Editing a minibinder against the ribonuclease P protein

The target was the protein component of ribonuclease P from Bacteroidota: MNPPSRLSFEKSDRLCSQRRISEIFRTGSVLFNHPLKVLYLPNDTQLSRVVISVPKRLFKRAVKRNQIKRQIREILRKAHFRDFTTTGVDLCLLFIGKEIPDYKFLNEKIKDVLGKISKRVESGTLPSSDNID

The starting design was a 63-residue minibinder: MSPLEELLEALRNTGDREEQIRIAAEYLRERYGIDFTTPSSDPDERYDRLFSAVEVLADLDDD

Here is the predicted structure of the unmutated complex.
């Protein structure tokens, strides 16, 4: 019996539900740290999921879009994205830069975004609302 | 021309932010069955969220 790979980027790590993605964009918290635009919502599990997007508008050649996606997946895998918080989040991560990024630079930006999300989610502070209901 | 390319052209031809929101929201409704509403009263934020949703869902269609 093979244990699940903690360091692989499995299909279960992917956010695929159109309904959930729409909900995140309608009501989710927003973080911007160029070249990354991120929207997220906590989920009711301990495991995080992500959809990674590189717009055709910015990169017309699929090879370049897939190269950027592979870089981001590897960075997330090495950062242990699946359980980087105690409360899991569903994350939409958009790359909005105009050039293929330097890997080290992108790694620093992704880790910064994940750290900010972790801090907000684990503090229990509601990031987009002044009201407590 | 793809449905996304038609949308992008329509958005480029429209200078009014509220009209851009209407066009993009109709695209989501027609193609994905999604009624996109958000609590924000800021039209630039509404458009930014809406257009980002379009781009992500279109990227998933290519997968």
């Amino acid at each position: 019996m093979n244990p699940p790979s903690r360091l692989s980027f499995e299909k279960s790590d992917r956010l695929c539900s159109q309904r959930r993605i729409s909900e995140i964009f309608r009501t989710g918290s927003v973080l911007f740290n160029h070249p990354l635009k991120v929207l997220y919502l906590p989920n009711d599990t301990q495991l995080s999921r992500v959809v990674i997007s590189v717009p055709k508008r910015l990169f017309k050649r699929a090879v370049k879009r897939n190269q950027i996606k592979r870089q981001i997946r590897e960075i997330l895998r090495k950062a242990h994205f699946r359980d980087f918080t105690t409360t899991g989040v569903d994350l939409c991560l958009l790359f909005i830069g105009k050039e293929i990024p330097d890997y080290k630079f992108l790694n620093e930006k992704i880790k910064d975004v994940l750290g900010k999300i972790s801090k907000r989610v684990e503090s229990g502070t509601l990031p987009s609302s002044d009201n407590i209901d | 021309m793809s449905p996304l390319e038609e949308l992008l052209e329509a958005l480029r031809n429209t200078g009014d932010r509220e009209e851009q929101i209407r066009i993009a929201a109709e695209y989501l409704r027609e193609r994905y069955g999604i009624d996109f509403t958000t609590p924000s009263s800021d039209p630039d934020e509404r458009y930014d969220r809406l257009f980002s949703a379009v781009e992500v869902l279109a990227d998933l269609d290519d997968d």

The target's site combined a hydrophobic patch (I21, F25, V51 and L94) with a set of basic residues (R26, K37, K56, R57 and K69). The binder's third helix laid S52, A53 and V56 against the patch, while its acidic D48, E55 and D59 paired with target K37, R57 and K69, respectively. A binder loop added F36 and T38 beside target R26. All structures and binding outcomes here were predicted by computer, and none was measured. Each round edited the best design so far, called the parent.

1. Relative to the starting design, D59A seemed to disfavor the modelled complex. Binder D59 had hydrogen-bonded to target S53 and the V54 backbone and formed a salt bridge with target K69. Alanine only grazed target S53, so losing that polar network probably explained the result.

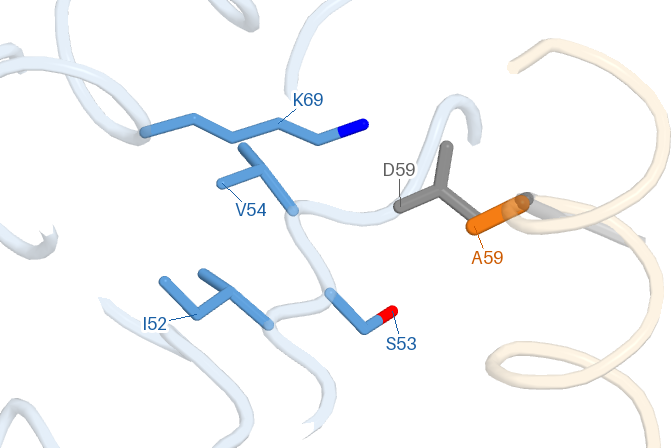
D59A is shown with target I52, S53, V54 and K69, with the old side chain gray, the new one orange and target residues blue. The close-ups each come from a single predicted structure, whose polar contacts are dashed; a bond that most other predictions lack is treated as absent in the text.

2. The computed verdict on E55S was reduced binding. The glutamate had rested against target P55 and paired with target R57. Serine, shorter and uncharged, kept neither interaction, and binder D59 lost its bond to the target V54 backbone. Reach and negative charge both appeared useful here.

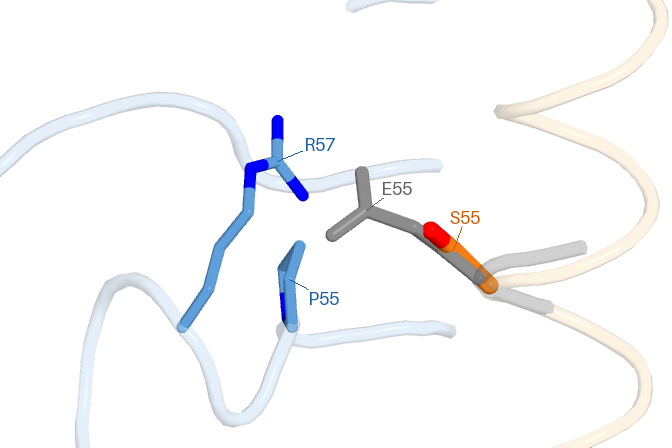
E55S is shown with target P55 and R57.

3. Against the parent, F36E/S52W/V56H likely lost on predicted binding, by a wide margin. Binder E36 traded packing against target F25 and R26 for a hydrogen bond to target S22. Binder W52 spread across more surface but lost the hydrogen bond to target K37, and H56 brought a polar ring into the hydrophobic patch. Any of the three could have been costly.

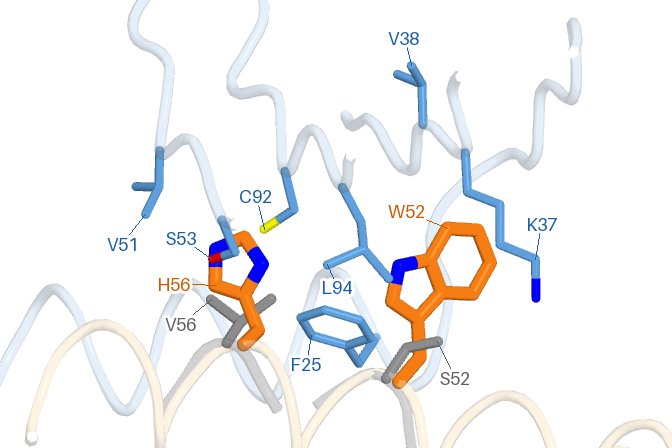
S52W/V56H is shown with target F25, K37, V51, S53 and L94.

4. With F36Y/S52A/V56I in place, the binder was predicted to underperform the parent badly. Binder Y36 and I56 kept their predecessors' contacts, but A52 could not hydrogen-bond to target K37, and binder D48 lost its salt bridge to that lysine too. Releasing the lysine may have mattered, although the contacts did not clearly explain so large a drop.

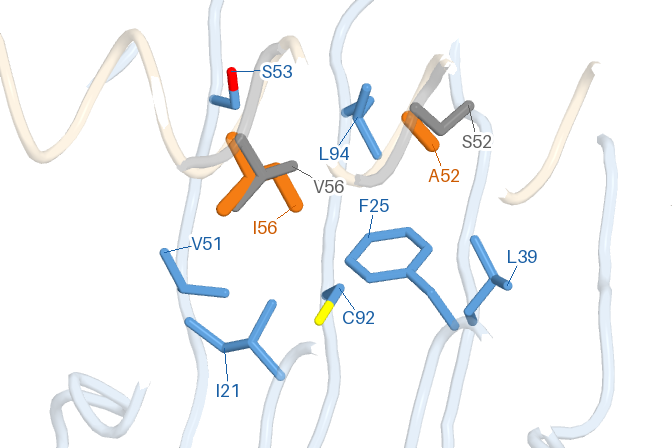
S52A/V56I is shown with target I21, F25, V51 and L94.

5. Given R49L/E55K/D63T, the variant was expected to fall far short of the parent. It could not be placed reliably on the target, so its contacts were unknown. Leucine could not supply binder R49's hydrogen bonds to the target F25 and G28 backbones, and K55 reversed the charge facing target R57. Both were plausible liabilities, whereas binder D63 had only brushed target K69.

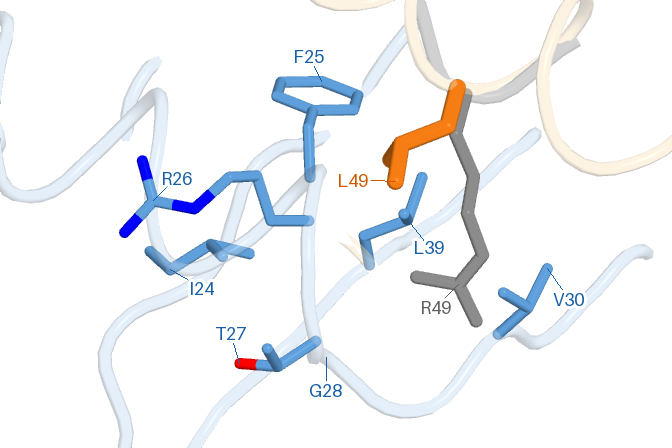
R49L, overlaid on the parent's pose, is shown with target F25, G28 and L39.

6. Owing to A53L, the modelled complex strengthened greatly. Alanine had reached only target F25, whereas leucine also met target I21 and S22, presumably filling spare room beside that helix. Elsewhere, binder L4, L8 and Y32 gained contacts with target K56, R57 and Q18, respectively, while binder L57 lost its packing. This variant became the parent.

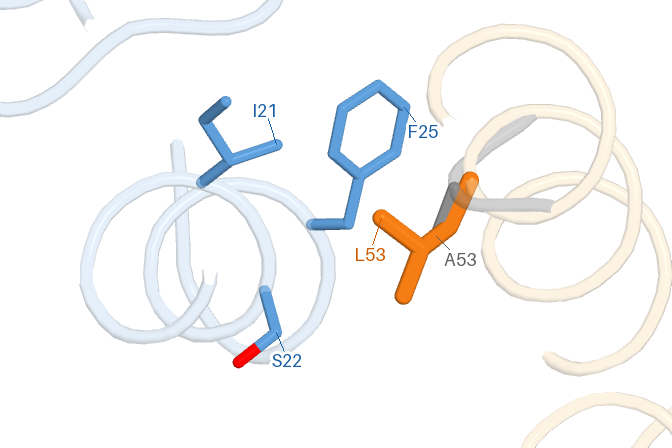
A53L is shown with target I21, S22 and F25.

7. Relative to the new parent, P39A/L50A/S52D seemed to leave predicted binding unaffected. Binder D52 took over the salt bridge to target K37 from binder D48, perhaps an even exchange. Binder A39 gave up contact with target T27, and position 50 had no stable partner either way. The edits were not kept.

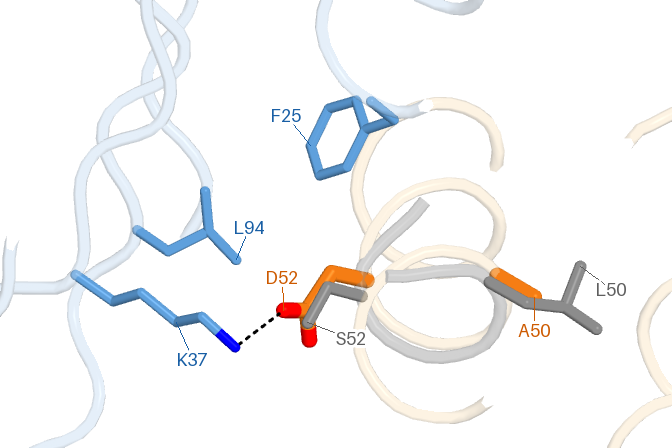
L50A/S52D is shown with target F25, K37 and L94.

8. The computed verdict on T37V was unchanged binding. Threonine and the similarly sized valine both merely skimmed target R26, suggesting that the hydroxyl on this binder loop contributed little.

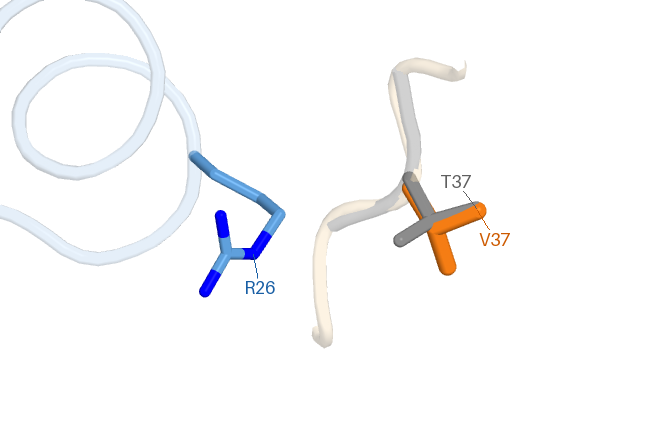
T37V is shown with target R26.

9. Against the parent, D59H likely lost on predicted binding. Histidine hydrogen-bonded to target K69 and the backbones of target I52 and V54, but gave up the aspartate's salt bridges to target R65 and K69. Together with D59A, this suggested that the position needed negative charge, beyond hydrogen bonding alone.

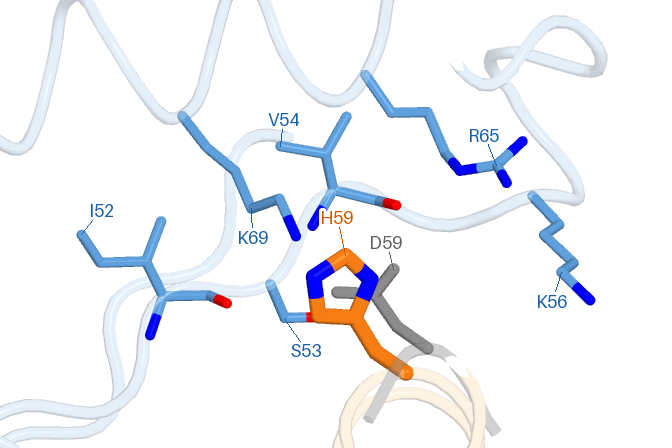
D59H is shown with target I52, S53, V54, R65 and K69.

10. With L8E/I34L/A58D in place, the binder was predicted to outperform the parent. In the third helix, D58 replaced a backbone hydrogen bond to target K56 with a salt bridge. In the loop, L34 reached target R19 as well as Q18 and S22, while E8 in the first helix largely withdrew from target R57. The charge pair and broader packing could both have helped, but no edit was tested alone. All three joined A53L in the new parent.

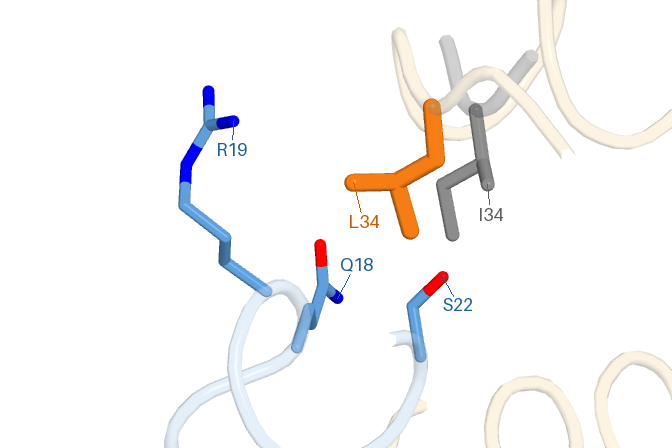
I34L is shown with target Q18, R19 and S22.

11. Given D63Q, the variant was expected to equal the parent in binding. Neither side chain at the binder's last position held a lasting contact, and a new one between binder E45 and target I132 brought no evident benefit. The parent stayed.

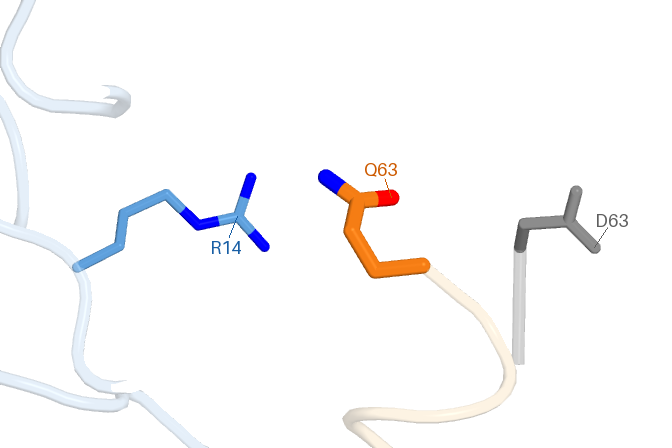
D63Q is shown with target R14.

12. Owing to Y32M, the modelled complex weakened. Both side chains, in the binder's second helix, only grazed target Q18, so direct contact explained little. Binder L34 lost its packing against target S22, as did binder R49 against target L39, hinting that tyrosine helped position other parts of the interface.

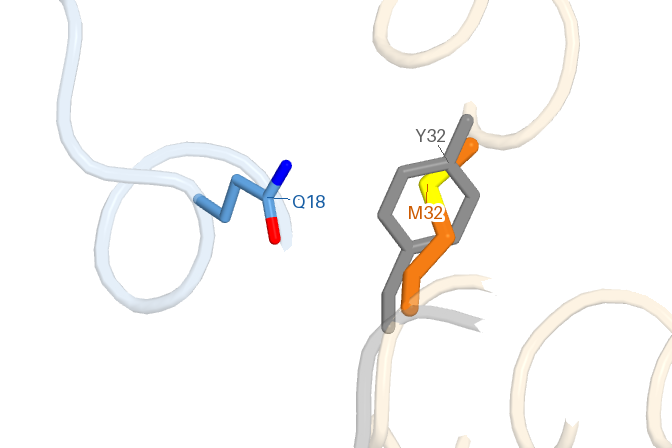
Y32M is shown with target Q18.

13. Relative to the parent, T37E/D48S/S52T seemed to disfavor the predicted complex. Binder S48 offered target K37 a hydrogen bond in place of a salt bridge. Binder T52 kept serine's contacts and added target L94, while binder E37 stayed at the fringe of target R26. The lost charge pair was a plausible cause.

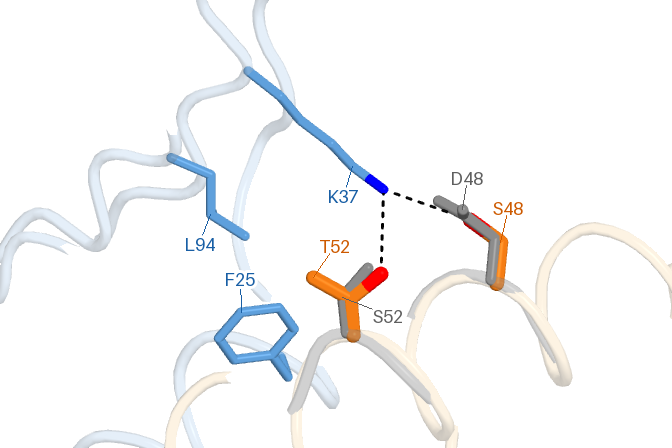
D48S/S52T is shown with target F25, K37 and L94.

14. The computed verdict on T37E alone was unchanged binding. Despite its charge, glutamate hardly engaged target R26, and it was not kept. This pointed to D48S, S52T or both as the source of the previous round's loss.

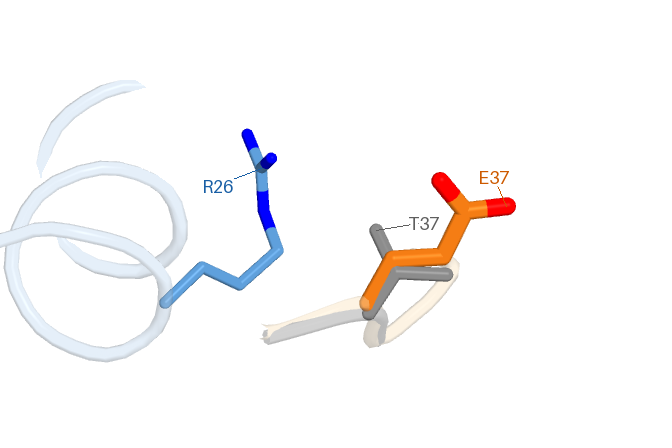
T37E is shown with target R26.

15. Against the parent, P39A likely tied on predicted binding. The loop proline had lightly brushed target R26 and T27, and alanine made no persistent contact, so those touches appeared dispensable.

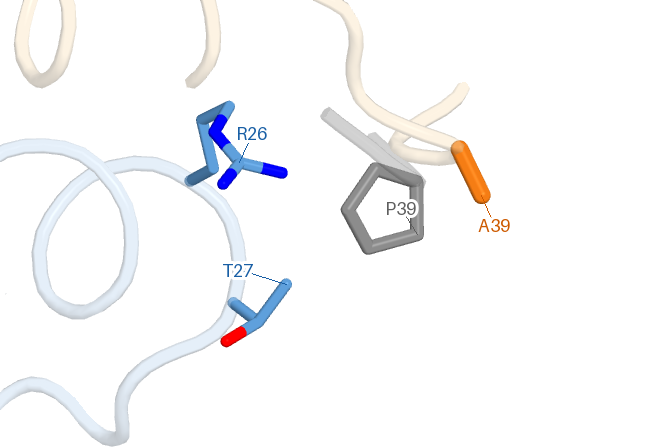
P39A is shown with target R26 and T27.

16. With L60E in place, the binder was predicted to match the parent. Leucine, at the end of the third helix, had sat loosely near target C16, I21 and V51. Glutamate lay against target V51 and paired with target R14, a gain perhaps offset by the cost of shedding water. The parent was retained.

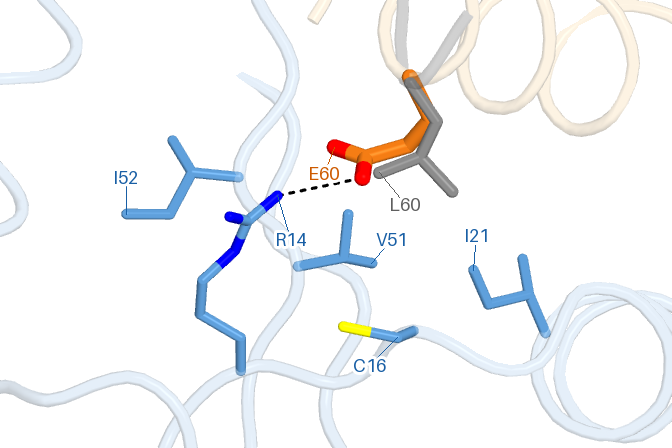
L60E is shown with target R14, C16, I21 and V51.

17. Given T37Y/F51Y/L53M, the variant was expected to fall short of the parent. Binder Y37 remained peripheral and Y51 settled against target R57, but M53 lost target I21, and binder F36 lost target F25. Poorer packing in the hydrophobic patch was a reasonable explanation, though the edits were not separated.

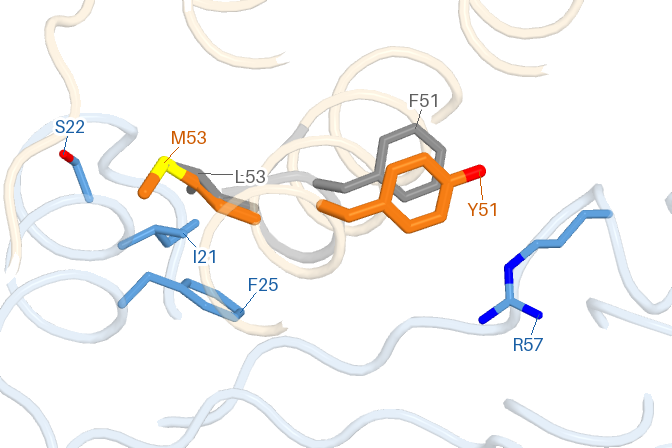
F51Y/L53M is shown with target I21, S22, F25 and R57.

The best design overall came from round 10 and carried L8E/I34L/A53L/A58D. Its interface was modelled with confidence, and it was predicted to bind far better than the start: MSPLEELEEALRNTGDREEQIRIAAEYLRERYGLDFTTPSSDPDERYDRLFSLVEVLDDLDDD

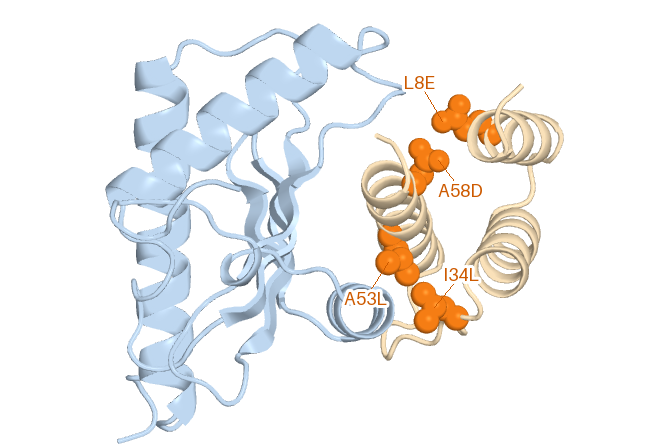
The final complex is shown with the target pale blue, the binder pale orange and the side chains that differ from the start as orange spheres.

For this target, the predictions favored a well-fitted hydrophobic center flanked by acids. The clearest gain came from leucine at binder position 53, against target I21, S22 and F25. Around it, the best design kept aromatic F36, small polar S52, compact hydrophobic V56 and backbone-binding R49, although these were only edited in combinations. Single edits supported binder E55 facing target R57, binder D59 facing target K69, and tyrosine at binder position 32. Combined edits gave more tentative support to binder L34 and to acids facing target K37 and K56.

Binder positions 37, 39, 60 and 63 tolerated the edits tried singly but gained nothing. The predictions argued against removing the acids at 55 and 59, and against combinations that reversed charge beside target R57, left target K37 without an acidic partner, or reshaped several central side chains at once.